# Designing a minibinder for NrdR

The target is the transcriptional repressor NrdR from Actinomycetota.

Target sequence: MKCPFCENNKTKVIDTRVIKEGDGIRRRRCCPSCGHRFTTFERREKVDALIVKRDGALESYDRTKIANGFYKALSKRNVALSIIENNIDEMESALMRRKEKTIQSCEIGDMVMERLRMLDEIAYLRFASVYKRFGDVSEFQKEFEDIMPTLPENHVNGETAQRSGR

Starting binder: QVDEDELNELLKQLIKLIKKMKKGMFSKEERKELKKILKRFFTLLKEFVKKNKEFRDFFKYINDEQQ

Predicted starting complex, target first:
């Protein structure tokens, strides 16, 4: 790293510390040429993606909106905040690996649902019931099967009870 | 006055009943119970969504249709 005081390119790291639960690295550096010390910080790049809405409109990716959505979806579930934040970080890493700067809003929604599915089945099913607009048992059952491992199944005798009330 | 805890408890009950049904241990009385619980779940879910602007706003952000 170049020294900001004398422009020597061979500065040395003399101390390194992790900050904010792994969100960044603080390094103390010393210039052997002029003797000055200075501090640098390292952090991951921010996501710079555009969300393409169904009508073609563009909206910037906003981590805060994503995070608030996860917090609300996982409300009253026993999932630690650090686990939620790690899942958001992994989702963002996947977004940064894309070659295109644009992503469809439904792709973001699918990424959110896949993360919820791994975090908490109750939160996932509640979210999916709204997001996919479930109206009956069969739609709910189909989505539930995506969560459970396949089990040996016997025939379930489905009888339609056709009692009209009164 | 949707109780989020009641909504989550209904989901737990639904999951247990559906697991029993897949194992073939499901009586006619239990099928009736499943339908009643599911009807109440969707009723409470609709009320929960109506009460929760933040939840609706998030669905608009990640999918711009609620229809």
């Amino acid at each position: 790293m170049k020294c900001p005081f004398c422009e020597n390119n061979k500065t040395k790291v003399i101390d390194t510390r992790v900050i904010k639960e792994g969100d960044g690295i603080r390094r103390r550096r010393c210039c052997p040429s002029c003797g000055h010390r200075f501090t640098t910080f390292e952090r991951r790049e921010k996501v710079d993606a555009l969300i393409v809405k169904r009508d073609g409109a563009l909206e910037s990716y906003d981590r805060t909106k994503i995070a608030n959505g996860f917090y609300k979806a996982l409300s009253k579930r026993n999932v630690a905040l650090s686990i939620i934040e790690n899942n958001i970080d992994e989702m963002e890493s996947a977004l940064m690996r894309r070659k295109e700067k644009t992503i469809q809003s439904c792709e973001i929604g699918d990424m959110v649902m896949e993360r919820l599915r791994m975090l908490d089945e109750i939160a996932y099913l509640r979210f999916a019931s709204v997001y996919k607009r479930f109206g009956d048992v069969s739609e709910f059952q189909k989505e539930f099967e995506d969560i459970m491992p396949t089990l040996p199944e016997n025939h379930v005798n489905g009888e339609t009870a056709q009692r009209s009330g009164r | 006055q949707v109780d989020e805890d009641e909504l989550n408890e209904l989901l737990k009950q639904l999951i247990k009943l559906i697991k029993k049904m897949k194992k073939g241990m499901f009586s006619k009385e239990e099928r009736k119970e499943l339908k009643k619980i599911l009807k109440r779940f969707f009723t409470l879910l609709k009320e929960f969504v109506k009460k929760n602007k933040e939840f609706r706003d998030f669905f608009k952000y990640i999918n711009d249709e609620q229809q």

All structures and effects on binding below come from computation, not experiment.

## The binder's second and third helices

Problem: Binder L45 touches target S129 and V130, and binder F55 touches target K72, A73 and F127. Is L45E/F55Y predicted to bind more tightly or more loosely than the starting binder?

Solution: More tightly, by prediction, so it becomes the current lead. E45 forms a salt bridge with target R126, and Y55 exchanges target F127 for G69. Charge pairing may help, but neither mutation is tested alone.

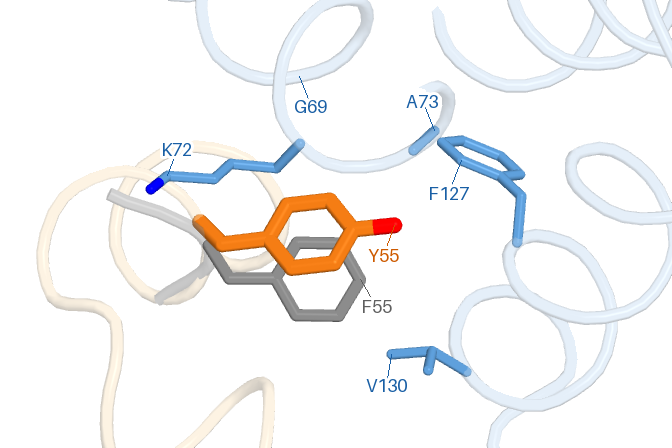
F55Y, with the old side chain gray, the new one orange, and target G69, K72, A73, F127 and V130 blue. In every panel, a dashed line is a polar contact in that particular model; the text counts only contacts that most of the models share.

Problem: Binder G24, in a loop, has no lasting target contact, while binder F41 meets target R126 and S129. State whether G24F/F41L is favourable or unfavourable.

Solution: Unfavourable for predicted binding. Neither new residue holds a target contact, so losing the ring at 41 is a plausible cause.

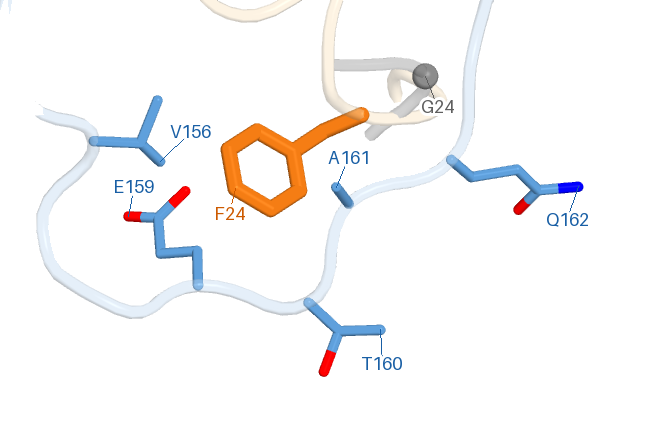
G24F, with the old binder overlaid on the new pose, beside target V156, E159, T160, A161 and Q162.

## The binder's tail and the target around Y131

Problem: Binder N63, in the tail, rests against target Y131 and R133. How does N63G look?

Solution: Unremarkable, with predicted binding about level, so it is not kept. G63 only grazes target K53 and S105. A new salt bridge from binder D64 to target R133 may offset the lost contacts.

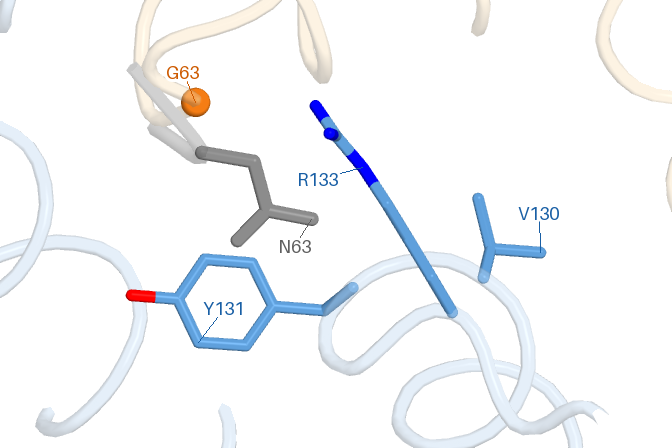
N63G with target V130, Y131 and R133.

Problem: Binder M21 touches target F144 and M148, binder L38 touches target F140, and binder K28 has no regular partner. Should M21I/K28E/L38I tighten or loosen modelled binding?

Solution: Neither; it is predicted to bind about as well. I21 and E28 lack stable contacts, while I38 reaches target V137, F140 and Q141. Gains and losses may cancel.

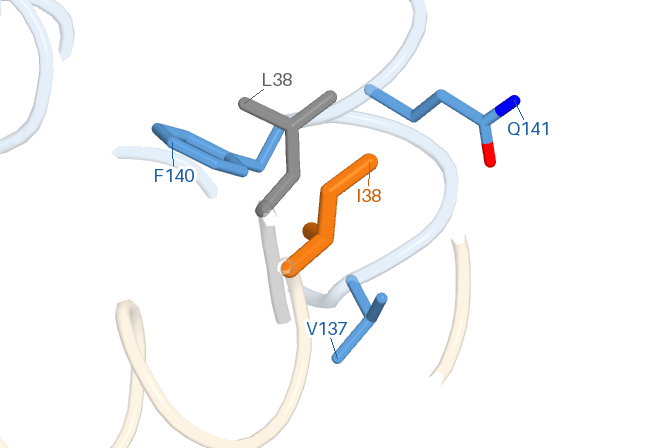
L38I with target V137, F140 and Q141.

Problem: Binder F59, in helix 3, lies against target F127, V130 and Y131. Is F59Y favourable or unfavourable?

Solution: Unfavourable, as modelled. Y59 keeps those neighbours and hydrogen-bonds to the backbone of target F127. Burying a hydroxyl in this hydrophobic patch may cost more than the bond returns.

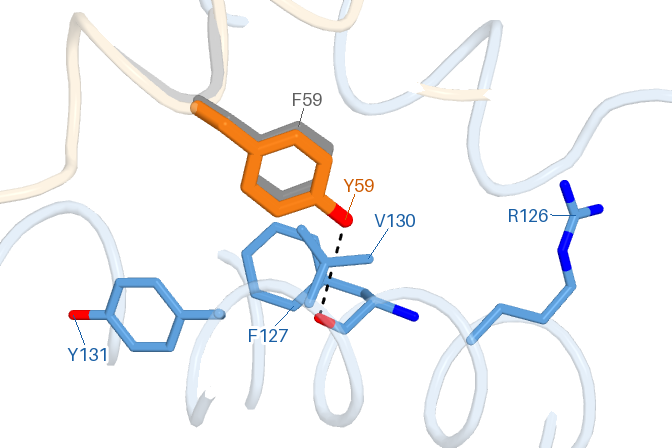
F59Y with target R126, F127, V130 and Y131.

## Charges around target R126

Problem: Binder E4, in helix 1, meets target S75 through a hydrogen bond, K76 through packing and R126 through a salt bridge. How does E4D look?

Solution: Predicted binding hardly changes. The shorter acid keeps these interactions, which suggests that either length fits.

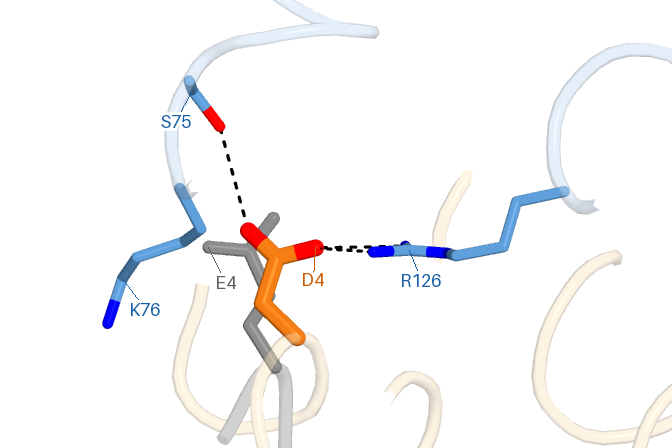
E4D with target S75, K76 and R126.

Problem: Binder E45 touches target V130 and pairs with R126; binder N63 meets target Y131 and R133. Would you expect E45M/N63D to bind more tightly or more loosely than the current lead?

Solution: Neither, by computation. M45 touches target R126 without the salt bridge, while D63 gains one with target R133, possibly in compensation.

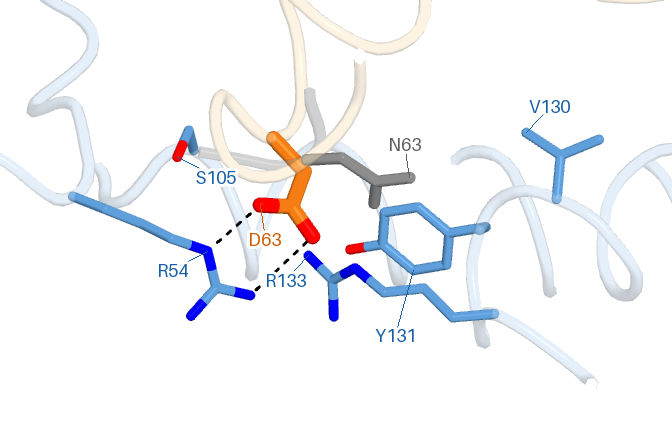
N63D with target R54, S105, V130, Y131 and R133.

## The helical core and the tail

Problem: Binder L14, in helix 1, has no consistent target contact in the current lead. State whether L14I is favourable or unfavourable.

Solution: Favourable in the prediction, and L14I joins the current lead. I14 contacts target F140, perhaps because branching nearer the backbone fits that ring better.

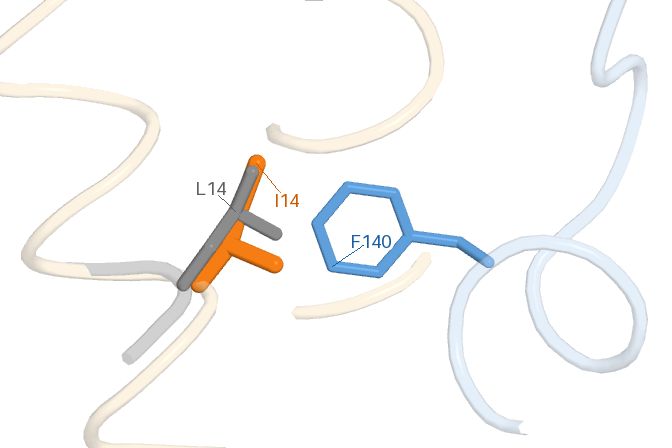
L14I, with the old binder overlaid on the new pose, beside target F140.

Problem: Binder E65, in the tail, forms salt bridges with target R54 and R133. How does E65D look?

Solution: Unremarkable; computed binding is much the same. D65 keeps no lasting contact, so these bridges probably contribute little.

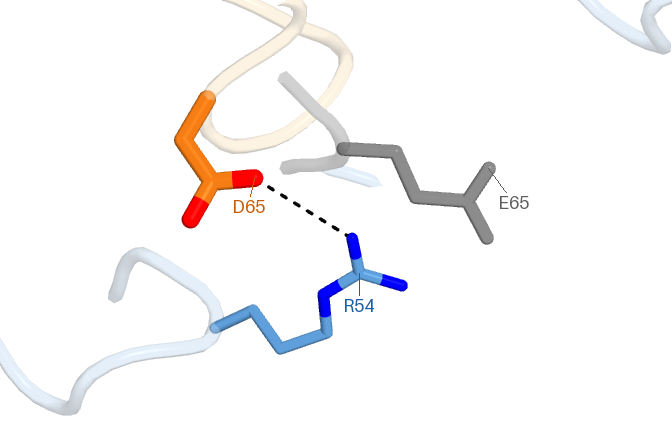
E65D, with the old binder overlaid on the new pose, beside target R54.

Problem: Binder K19 leans on target F144 and M148, and binder F59 on target F127, V130 and Y131. Is K19R/F59S expected to bind more tightly or more loosely?

Solution: Far more loosely, by prediction. R19 pairs with target E121, S59 retains only target F127, and helix 1 loses contacts with target F140. Removing the ring probably leaves a hydrophobic gap, though K19R may share the blame.

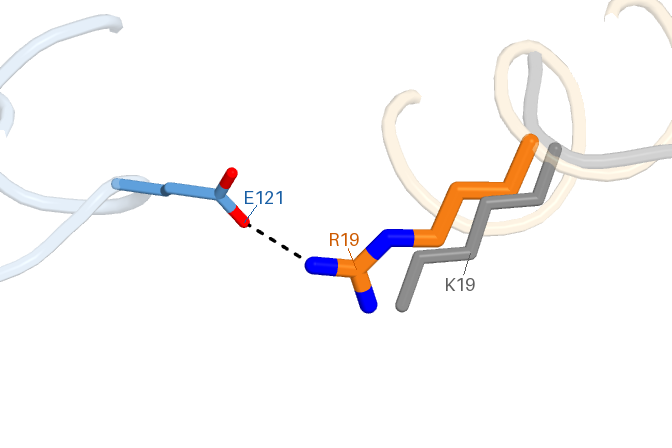
K19R, with the old binder overlaid on the new pose, beside target E121.

Problem: Binder E45, in helix 2, contacts target V130 and bridges to R126. Is E45I favourable or unfavourable?

Solution: Unfavourable for modelled binding. I45 touches both residues but cannot pair charges. The salt bridge seems useful; in E45M/N63D, methionine's flexibility or the second mutation may mask its loss.

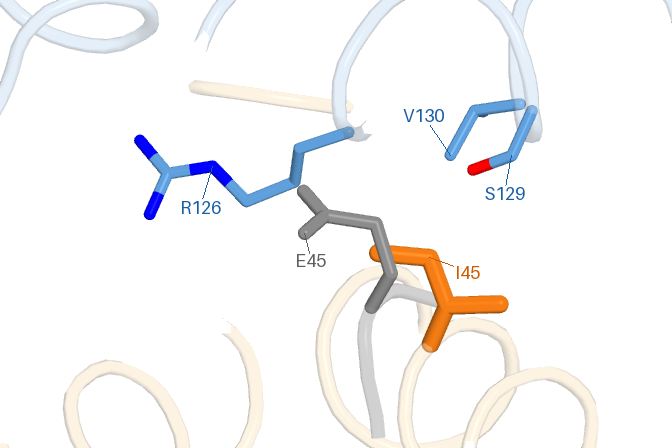
E45I with target R126, S129 and V130.

Problem: Binder K19 touches target F144 and M148, while binder F58 sits among target I66, G69, V112 and F127. How does K19H/F58Y look?

Solution: Very poor; predicted binding deteriorates sharply. H19 has no stable partner, and Y58 exchanges target V112 for K65. The hydroxyl may not suit this nonpolar pocket, but the two effects cannot be separated.

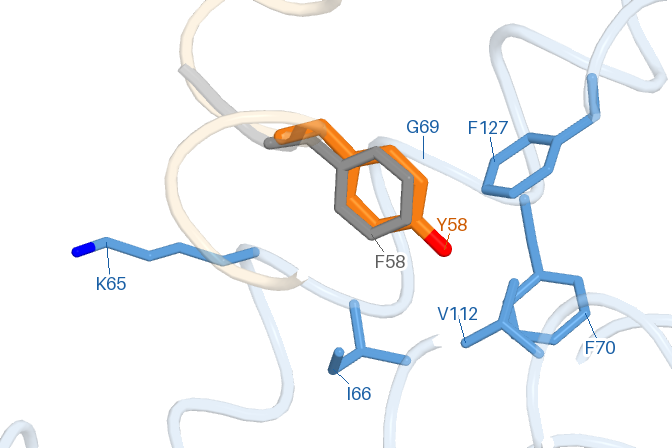
F58Y with target K65, I66, G69, F70, V112 and F127.

Problem: Binder L38 touches target V137 and F140. Binder N63 and D64 hydrogen-bond to the backbones of target Y131 and R54, respectively. Should L38A/N63G/D64V tighten or loosen modelled binding?

Solution: It tightens modelled binding and becomes the current lead. A38 keeps target V137, the G63 backbone bonds to target R54, and V64 rests on target Y131. N63G alone looks neutral on an earlier lead, so the gain probably needs at least one of its companions.

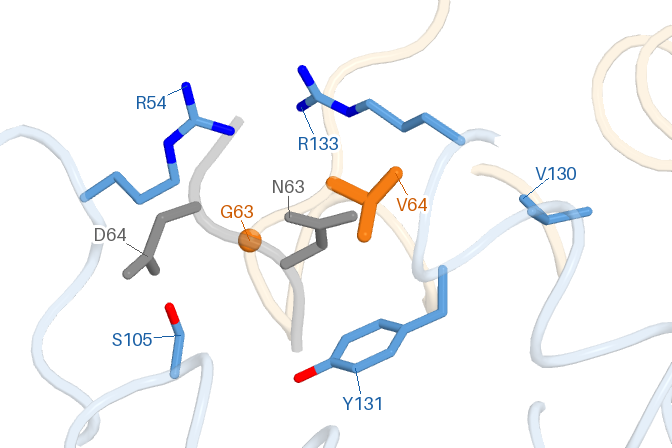
N63G/D64V, with the old binder overlaid on the new pose, beside target R54, S105, V130, Y131 and R133.

## The binder's first and third helices

Problem: Binder I18 lies against target F140, Q141 and F144. State whether I18L is favourable or unfavourable.

Solution: Neither; the prediction is neutral. L18 keeps the same partners, so either aliphatic shape appears to fit.

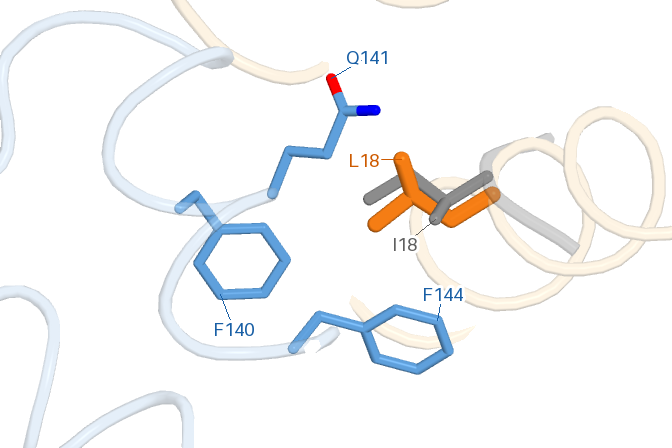
I18L with target F140, Q141 and F144.

Problem: Binder K60 only brushes target K53. How does K60E look?

Solution: Expected binding stays about level. E60 makes the same faint contact, probably too peripheral for the charge reversal to matter.

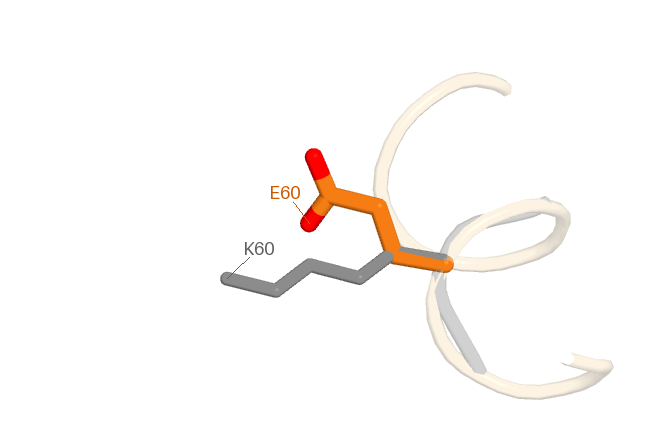
K60E, with no target residue near enough to draw.

Problem: Binder K22 pairs with target E145, and binder Y55 touches target G69, K72 and A73. Binder Y61 nestles among target I51, E59, K65 and I66 and hydrogen-bonds to the target backbone at S60 and D62. Would you expect K22H/Y55W/Y61N to bind more tightly or more loosely?

Solution: Much more loosely, as computed. H22 trades its salt bridge for contact with target M148, W55 loses target G69, and N61 keeps only target K65. Emptying the Y61 site is a likely contributor, though no mutation is isolated.

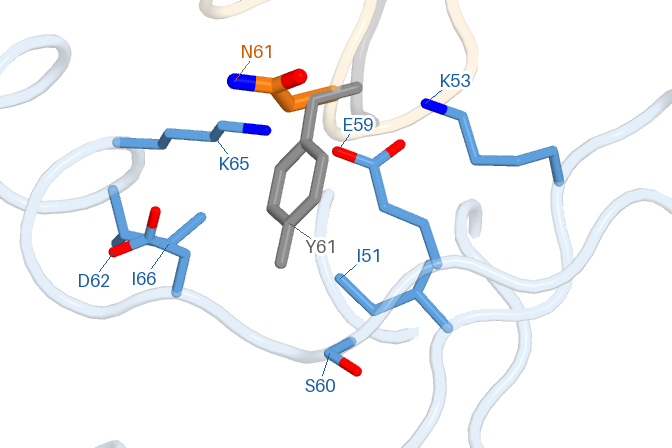
Y61N with target I51, K53, E59, S60, D62, K65 and I66.

Problem: Binder I15 meets target L125 and F144, and binder F41 meets target R126. Is I15S/F41L favourable or unfavourable?

Solution: Strongly unfavourable in the prediction. S15 merely skims target R77 and I122, while L41 still touches target R126. The binder shifts, and its E4 and D5 lose their salt bridges. Reduced hydrophobic bulk may unseat helix 1.

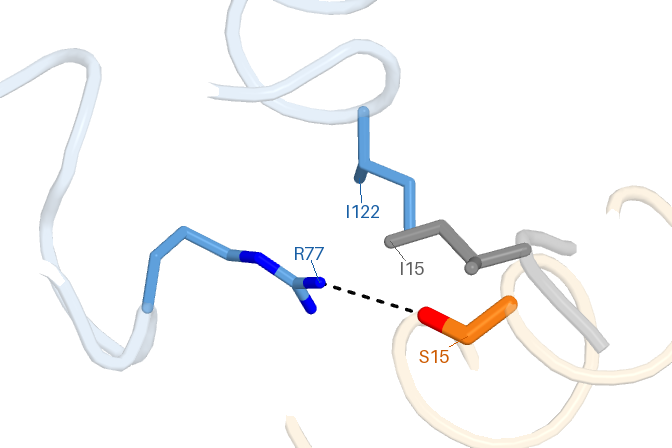
I15S, with the old binder overlaid on the new pose, beside target R77 and I122.

Problem: Binder I15 touches target L125 and, together with binder K19, target F144. How does I15S/K19R look?

Solution: Poor; predicted binding weakens. S15 keeps only target F144, and R19 pairs with target E121. Both I15S variants fare worse, suggesting a need for hydrophobic bulk here, although each carries a second mutation.

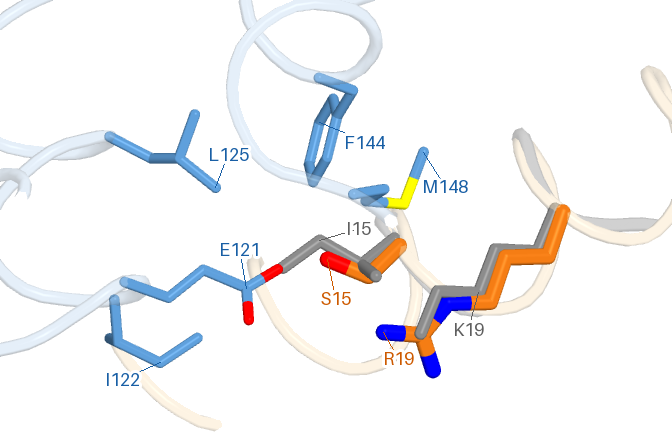
I15S/K19R with target E121, I122, L125, F144 and M148.

## The whole interface

The best design carries L14I/L38A/L45E/F55Y/N63G/D64V. It is predicted to bind far better than the starting binder, and its interface is modelled with confidence.

Final binder: QVDEDELNELLKQIIKLIKKMKKGMFSKEERKELKKIAKRFFTLEKEFVKKNKEYRDFFKYIGVEQQ

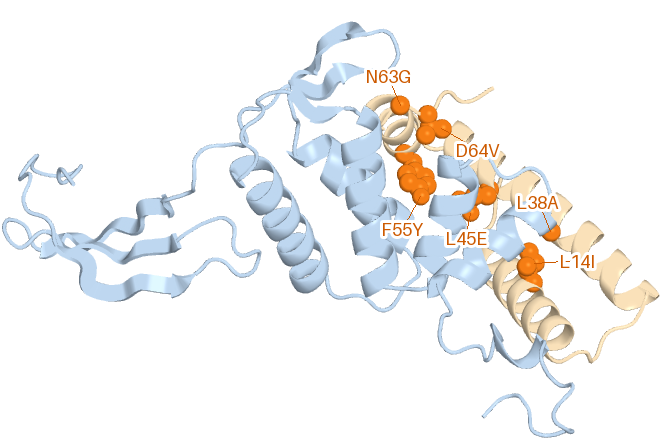
The final complex, with the target pale blue, the binder pale orange and the side chains that differ from the start as orange spheres.

The predictions favour an aromatic face on binder helix 3. F58 and F59 cover the hydrophobic patch around target F127, binder Y55 lies beside target K72, and binder Y61 combines packing with hydrogen bonds to the target backbone. On helix 1, they favour aliphatic residues at 11, 14, 15 and 18, facing target L125, F140 and F144. Acids at binder positions 4 and 45 complement target R126. The tail is more tolerant, and its G63 and V64 are favoured in combination with A38.

The same predictions argue against tyrosine at binder position 59 and isoleucine at 45. Less directly, because the evidence comes from combined mutations, they discourage small polar residues at 15, 59 and 61, a hydroxyl at 58, and replacing binder F41 or K19. An added salt bridge or hydrogen bond does not by itself ensure better predicted binding, so preserve the hydrophobic packing first.